Minibinder variants against a flavin reductase like protein

The target is the flavin reductase like domain-containing protein of Rhizobium meliloti.

Target sequence: MVSGAERAGLPVPALKELFAHIPTSVAVITIASGAGRYGVTVGTLSVLSLEPALVAFALKADSGLLPHLHTGRAAGINVLADGQSDVALRFATASIDRFNSTRWCEEHSLPRIDDGVAWLAVRVEDRIVLGDHTLVTARVEHGETSRLTPLLHWRRDFHSPNPIASAI

Starting binder sequence: SYNYTEEEKAELERLMDKYTELKRLALENYAKADASGGKEAAKYLKKVAYYRKQMKITKDKVKAVDKEFSIF

Computed backbone of the complex, before any changes:
């Protein structure tokens, strides 16, 4: 509970509207743990550093994926292509079978979702609680790209990017 | 984590299936538009727009049911 001093800021609906105007990539974080496979869609993937090679992503504090992402754990990051909005929605939806309806293969003992624009095999380095999310930083160990067009999320919907005018 | 009732789980599965089918229909009609010209292409593109709108509505319904759905 916040003390007797009131916190100032935008009302939550206005804040959600503001944040919806920040375009994001769309990625699915995947892990294998025991006999299980787990994955979650994020819009928070960021490139952090080239030396060392670091990326970051944020998960809700109560995410079922967080207990599996302690320091030293291997994880996959599957950057989605614009044809994969159903994959994006599926891995953002609780209580459904995410993997049976998704084409994936095992790579480096991790679930790798087929047909993405980029694959990163990473190792968790740090976890930092920031408000209602936990920021996970990870070192990149392996990666591949494709020539597919990426999936974007903007204004509460999925998009494909358009090239800008080539005359410039 | 929130515990979902069997009814909520079934609704989420139904919505996800609906979204997947709408995407298939959008892609099918886009391919028909691409293979056509003039007024025929315009007819198929109207269907694409309709299915994309229904996909957005379906995504919003998932968000309304799924208490763990992220700010994303």
């Amino acid at each position: 509970m916040v003390s007797g001093a009131e916190r100032a800021g935008l009302p939550v609906p206005a804040l959600k509207e503001l944040f919806a105007h920040i375009p994001t990539s769309v990625a699915v974080i995947t892990i294998a743990s025991g006999a299980g496979r787990y994955g979650v869609t994020v819009g928070t993937l960021s490139v952090l550093s080239l030396e060392p090679a670091l990326v970051a992503f944020a998960l809700k504090a109560d995410s079922g994926l967080l207990p599996h992402l302690h320091t030293g754990r291997a994880a996959g990051i599957n950057v989605l292509a614009d044809g994969q909005s159903d994959v994006a929605l599926r891995f953002a939806t609780a209580s459904i079978d995410r993997f049976n309806s998704t084409r994936w293969c095992e790579e480096h003992s991790l679930p790798r979702i087929d047909d993405g624009v980029a694959w990163l095999a990473v190792r968790v380095e740090d976890r930092i609680v920031l408000g209602d999310h936990t920021l996970v930083t990870a070192r990149v160990e392996h990666g591949e790209t494709s020539r597919l067009t990426p999936l974007l999320h903007w204004r509460r919907d999925f998009h494909s990017p358009n090239p800008i005018a080539s005359a410039i | 984590s929130y515990n979902y009732t069997e009814e909520e789980k079934a609704e989420l599965e139904r919505l996800m299936d609906k979204y997947t089918e709408l995407k298939r229909l959008a892609l099918e009609n886009y391919a028909k538009a691409d293979a056509s010209g003039g007024k025929e292409a315009a007819k198929y593109l109207k269907k694409v727009a309709y299915y994309r709108k229904q996909m957005k509505i379906t995504k919003d319904k998932v968000k309304a049911v799924d208490k763990e759905f992220s700010i994303f």

All structures and binding effects here come from computation, not experiment.

The first step makes E13Q in the binder's first helix, and computed binding goes up. Glutamate and glutamine both rest against target Ile96, so the contacts do not explain the gain, though shedding a negative charge may help. This variant becomes the template, the best design so far and the base for further edits.

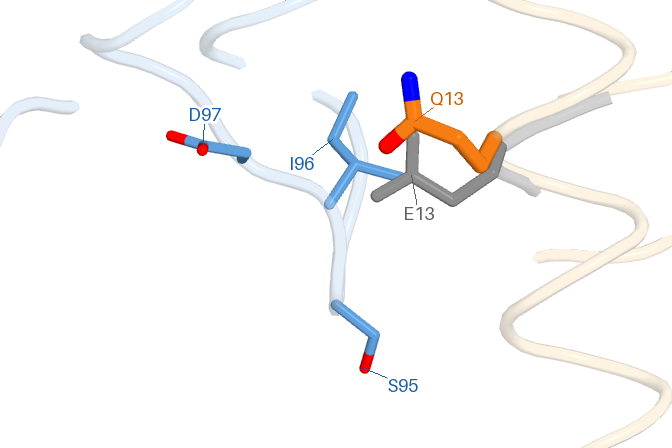
E13Q near target Ser95, Ile96 and Asp97, with the old side chain gray, the new one orange and target residues blue. Dashes in these pictures mark polar contacts in a single prediction; the description keeps to bonds found in a majority of the models.

K59Y and V62K, both in the second helix, give a poorer predicted binder. Binder Tyr59 keeps target Leu89 and Phe158, adds Asp157, and trades a hydrogen bond to the Arg156 backbone for one to His153. Binder Lys62 adds hydrogen bonds to target Ala92 and Thr93, but a charge beside Leu89 may cost more than they return. Neither edit is isolated, and neither is kept.

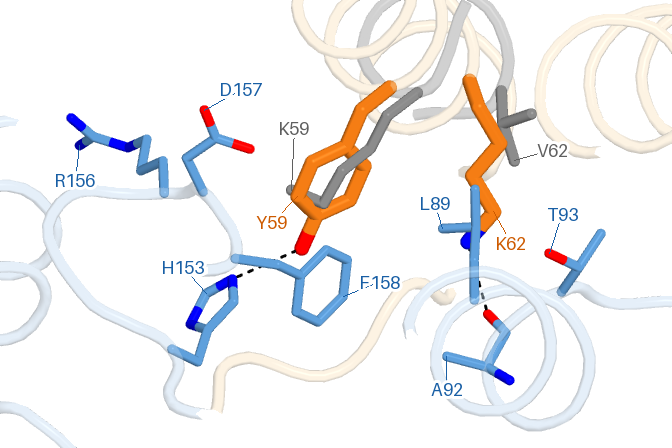
K59Y and V62K among target Leu89, Ala92, Thr93, His153 and Phe158.

With K23Y in the first helix and K56Q in the second, the modelled interface deteriorates sharply. Binder Tyr23 retains the hydrogen bond to the target Gly83 backbone but cannot form lysine's salt bridge with Asp86. Binder Gln56 only grazes target Asp157, against which lysine had packed. Both edits remove positive charge near acidic residues, and either could be responsible. The template stands.

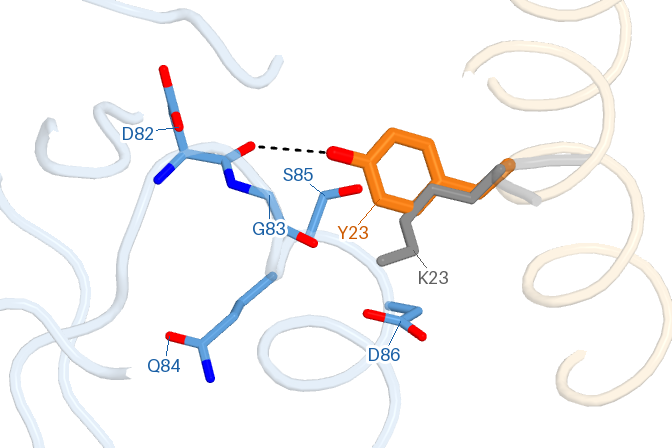
K23Y beside target Gly83, Ser85 and Asp86.

The next step pairs K9L in the first helix with S70N in the binder's C-terminal loop, and is far inferior by the score. In the template, Lys9 touches target Ser95 and Ser70 touches target Lys60. The variant has no reliable bound arrangement from which to read a cause, and it is dropped.

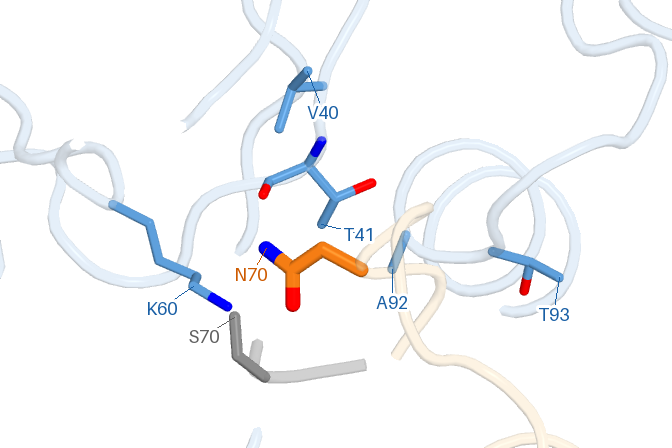
S70N laid onto the template's pose, near target Thr41, Lys60 and Ala92.

M55R in the second helix and D66E in the following loop send computed binding steeply down. Binder Met55 had only brushed target Ser85, while binder Asp66 hydrogen-bonded to the target Ala94 backbone. The variant cannot be placed with confidence, so the fit of the longer side chains is unknown. Both edits are discarded.

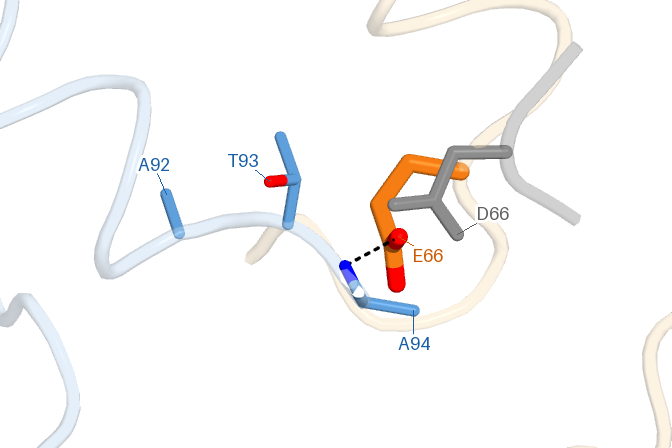
D66E with target Ala92, Thr93 and Ala94.

M16F, alone in the first helix, makes a much poorer predicted binder. Methionine lies across target Asp86, Leu89, Arg90 and Ile96, whereas phenylalanine gives up Asp86 and Ile96 and reaches Thr93. Binder Lys9 and Gln13 also lose hold of the target loop. A rigid ring probably cannot follow this surface as a flexible chain does, and Met16 stays.

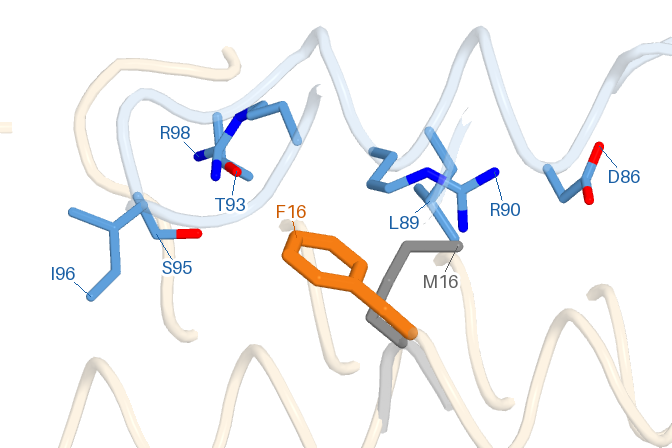
M16F among target Asp86, Leu89, Arg90, Thr93 and Ile96.

The loop edit D66S leaves computed binding about level. Serine loses the hydrogen bond to target Ala94, and other contacts shift, with binder Tyr2 bonding to target Asp62 while binder Gln13 leaves target Ile96. Gains and losses may cancel. The template keeps Asp66.

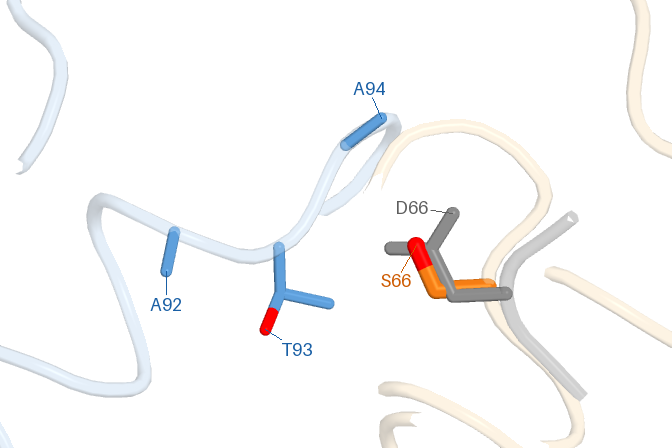
D66S beside target Ala92, Thr93 and Ala94.

K59M in the second helix comes with F72M at the C-terminus, and the modelled interface improves. Binder Met59 lays an uncharged chain against target Leu89, Asp157 and Phe158, plausibly suiting a partly hydrophobic patch, while binder Lys63 takes over the hydrogen bond to the target Arg156 backbone. Binder Met72 leaves phenylalanine's site around target Thr41, His153 and Phe158 to touch Thr44 and His133, forming backbone hydrogen bonds with Gly43 and Thr44. The credit cannot be divided, and both edits enter the template.

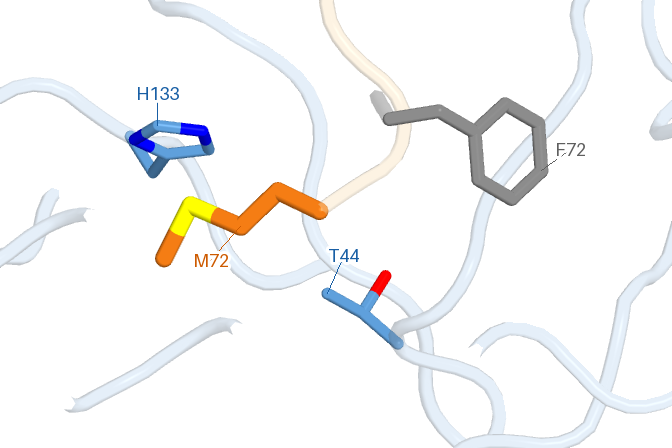
F72M near target Thr44 and His133, with the old binder laid onto the new pose.

L12I in the first helix is far inferior to this template by the score. Leucine packs against target Thr93, which isoleucine scarcely reaches, and binder Lys9 and Gln13 lose their contacts along target Ser95 to Asp97. Since the two side chains are isomers, shape is the likely cause: isoleucine branches closer to the backbone. Leu12 is retained.

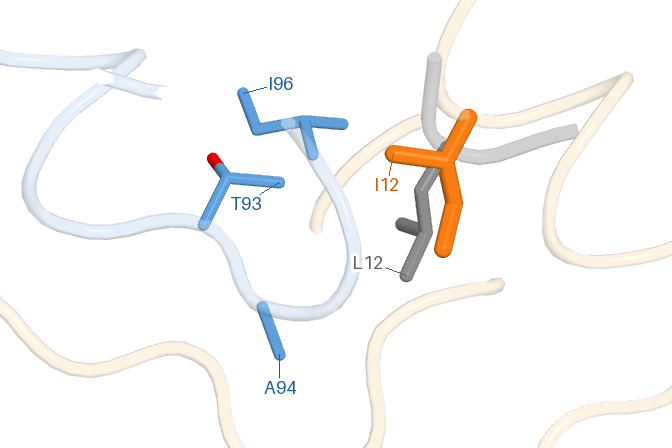
L12I facing target Thr93, Ala94 and Ile96.

After T20H, also in the first helix, computed binding goes down by a large margin. Threonine hydrogen-bonds to target Arg90. The bulkier histidine may not fit there, but the variant yields no trustworthy pose to confirm this. The edit is set aside.

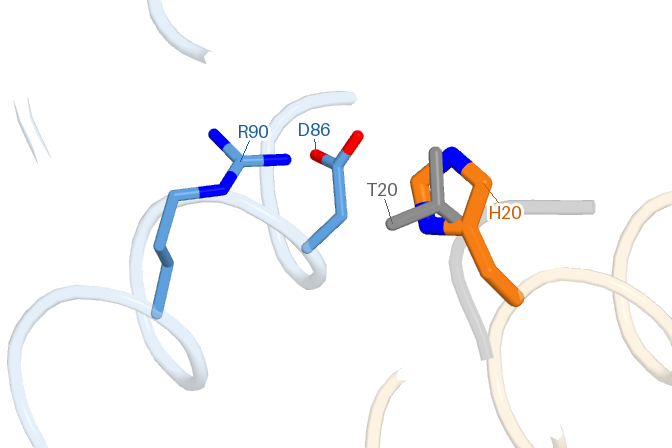
T20H near target Asp86 and Arg90.

Combining V62A in the second helix with E68S in the loop produces a far poorer predicted binder. Binder Val62 had packed against target Thr93, and binder Glu68 sat near the similarly charged target Asp62. Lost packing is a plausible cause, but the edits are coupled and the new placement is uncertain. The template is unchanged.

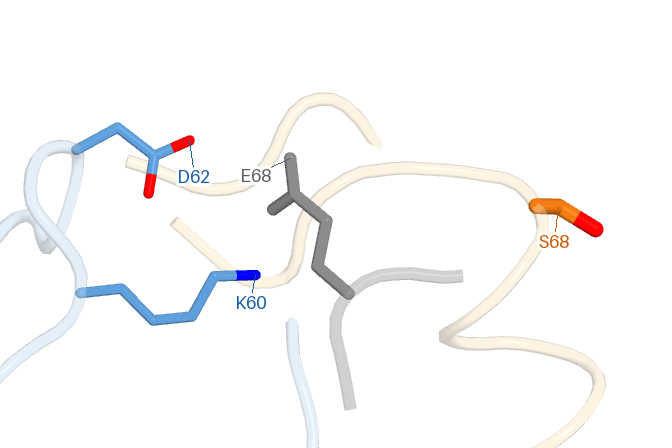
E68S laid onto the template's pose, beside target Lys60 and Asp62.

V62S on its own is inferior by the score. The small, polar serine makes only glancing contact with target Thr93, and binder Gln13 loses its hydrogen bond to the target Asp97 backbone. Together with the paired lysine and alanine variants, this suggests that the position needs a nonpolar side chain of about valine's size. Val62 remains.

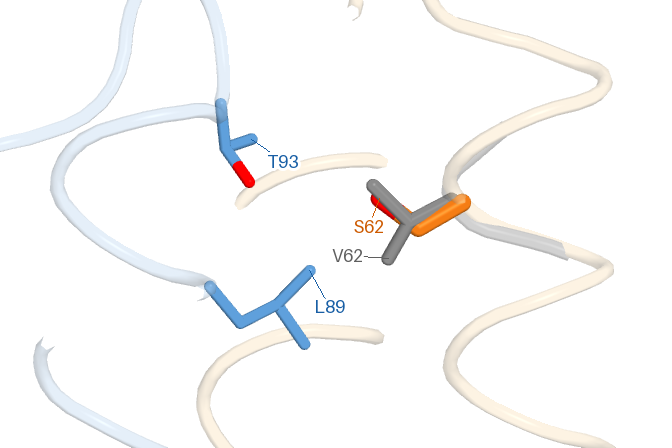
V62S next to target Leu89 and Thr93.

The following step, K23N in the first helix, gives a better predicted binder. Asparagine preserves the hydrogen bond to the target Gly83 backbone and replaces the Asp86 salt bridge with a hydrogen bond. Binder Leu27 now reaches target Gly83, perhaps because the shorter side chain allows a closer approach. Positive charge thus seems unnecessary here, so its loss at this position is unlikely to explain the earlier tyrosine result. Asn23 joins the template.

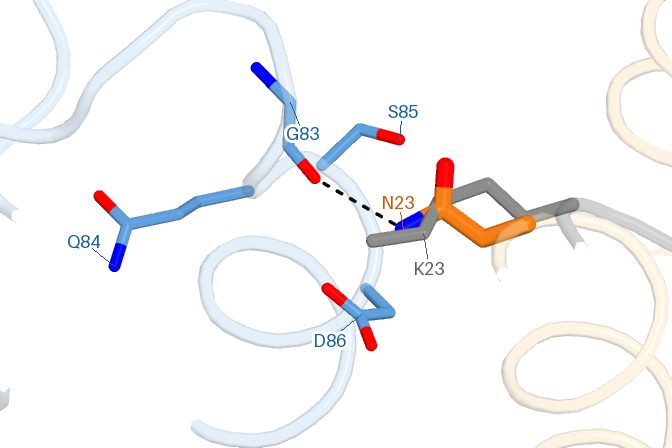
K23N with target Gly83, Gln84, Ser85 and Asp86.

E68K in the loop makes no appreciable difference to computed binding. It turns a like-charge pairing with target Asp62 into a salt bridge, and the backbone hydrogen bond to target Lys60 persists. Water may screen these charges enough that their sign matters little. The edit is not carried forward.

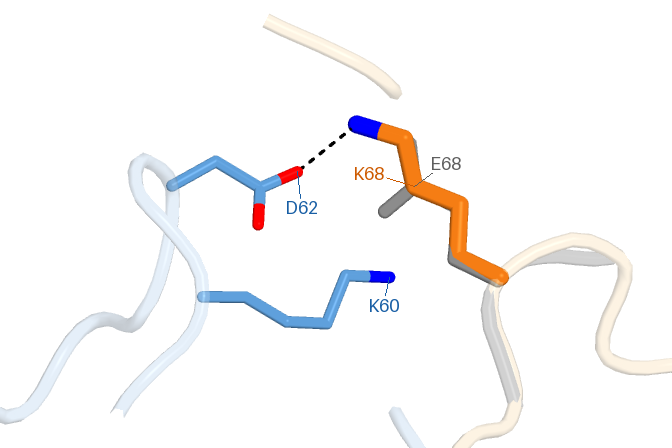
E68K beside target Lys60 and Asp62.

When Q13R in the first helix accompanies F69Q in the loop, the modelled interface deteriorates. Binder Arg13 hardly meets target Ile96 and lacks glutamine's bond to the Asp97 backbone. Binder Gln69 only skims target Leu89 and Ala92, which phenylalanine had covered. Either loss could account for the result, and the template keeps both residues.

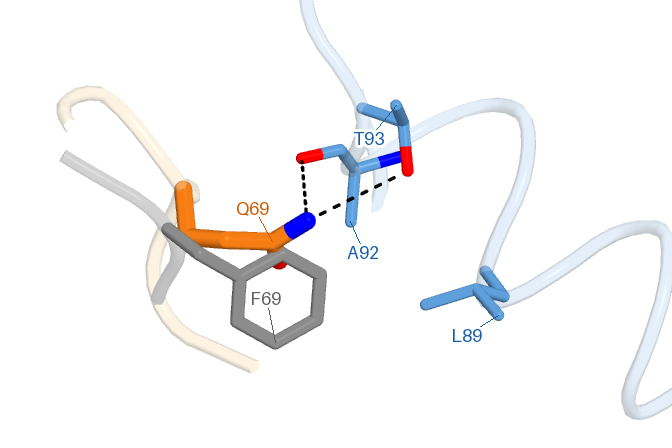
F69Q near target Leu89, Ala92 and Thr93.

L25K in the first helix is on a par with the template by the score. Neither side chain makes lasting contact with the target, which probably explains the indifference. Leu25 stays.

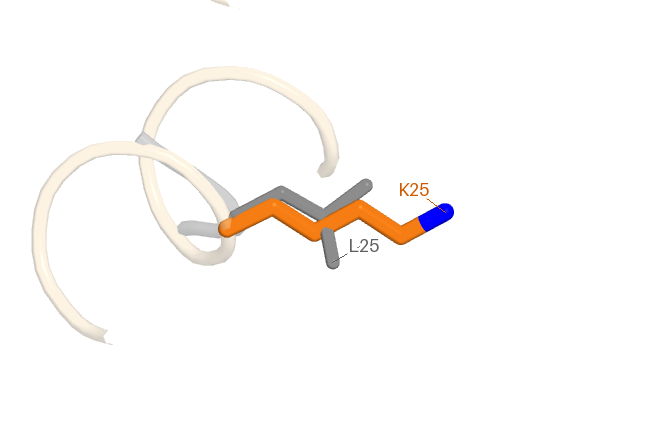
L25K, with no target residue near enough to draw.

With F69L in the loop, computed binding holds steady. Leucine keeps target Ala92 and exchanges Leu89 for Thr93, suggesting that hydrophobic bulk serves here without an aromatic ring. The template retains Phe69.

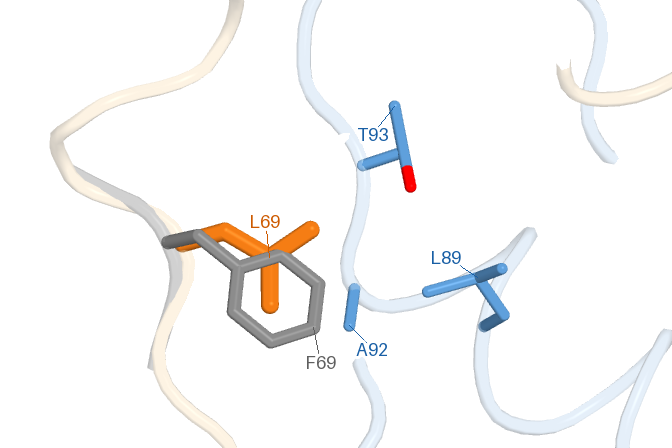
F69L alongside target Leu89, Ala92 and Thr93.

I71L, further along the loop, gives a comparable predicted binder. Leucine still sits against target Thr41, His153 and Phe158, losing Ala92 but gaining a backbone hydrogen bond with Gly43. This site appears to accept either branching pattern, unlike binder position 12. Ile71 is kept.

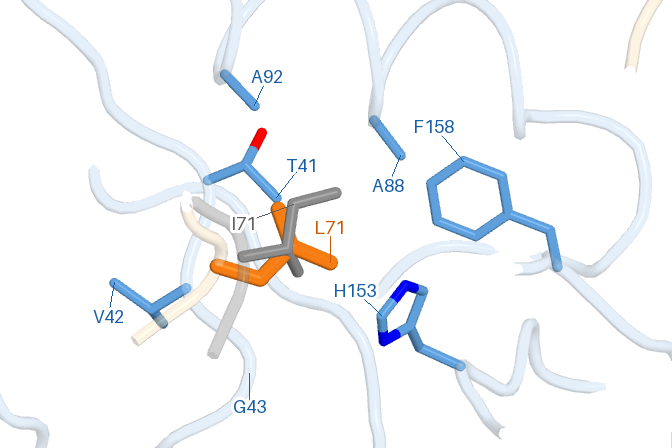
I71L among target Thr41, Gly43, Ala92, His153 and Phe158.

N23E in the first helix and M55H in the second are together far inferior by the score. Binder Glu23 forms hydrogen bonds with target Ser85 and the Asp86 backbone, but brings its negative charge close to that aspartate. Binder Tyr19 loses its bond to target Ser85, and binder Leu27 leaves target Gly83. Binder His55, like methionine, hardly contacts the target. Repulsion is a reasonable suspect, although the edits are not separated. Neither is kept.

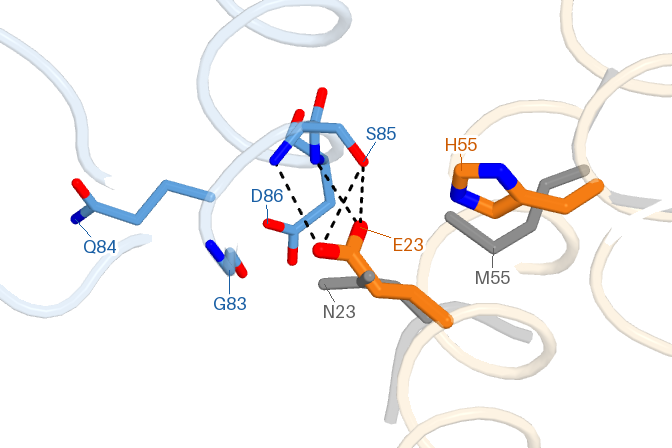
N23E and M55H near target Gly83, Ser85 and Asp86.

The best design overall carries E13Q, K23N, K59M and F72M. It is a far better predicted binder than the start, and its interface is modelled with confidence.

Final binder sequence: SYNYTEEEKAELQRLMDKYTELNRLALENYAKADASGGKEAAKYLKKVAYYRKQMKITMDKVKAVDKEFSIM

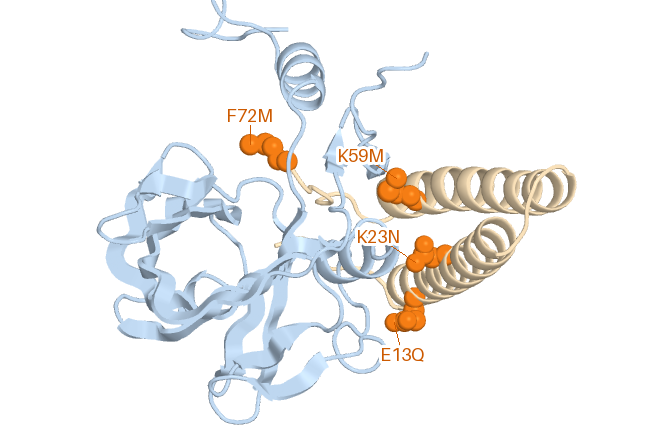
The final complex, with the target pale blue, the binder pale orange and side chains that differ from the start as orange spheres.

The predictions favor a binder that covers target Leu89, Thr93 and Ile96 with closely fitted nonpolar side chains: leucine at binder position 12, flexible methionine at 16 and valine at 62. Around these they favor neutral hydrogen-bonding groups, with binder Gln13 at the target Asp97 backbone, Thr20 at target Arg90, and Asn23 at target Gly83 and Asp86. Binder Tyr19 bonds to target Ser85, though it is never varied. Methionines at binder positions 59 and 72 are favored as a pair, and the hydrophobic residues at 69 and 71 each tolerate leucine.

The predictions argue against isoleucine at binder position 12, phenylalanine at 16, histidine at 20 and serine at 62. Less certainly, because the edits come in pairs, they disfavor an acid or a large ring at 23, lysine or alanine at 62, and a polar residue at 69. An added salt bridge at 68 brings no computed gain, so the predictions favor preserving the packing over adding charge pairs.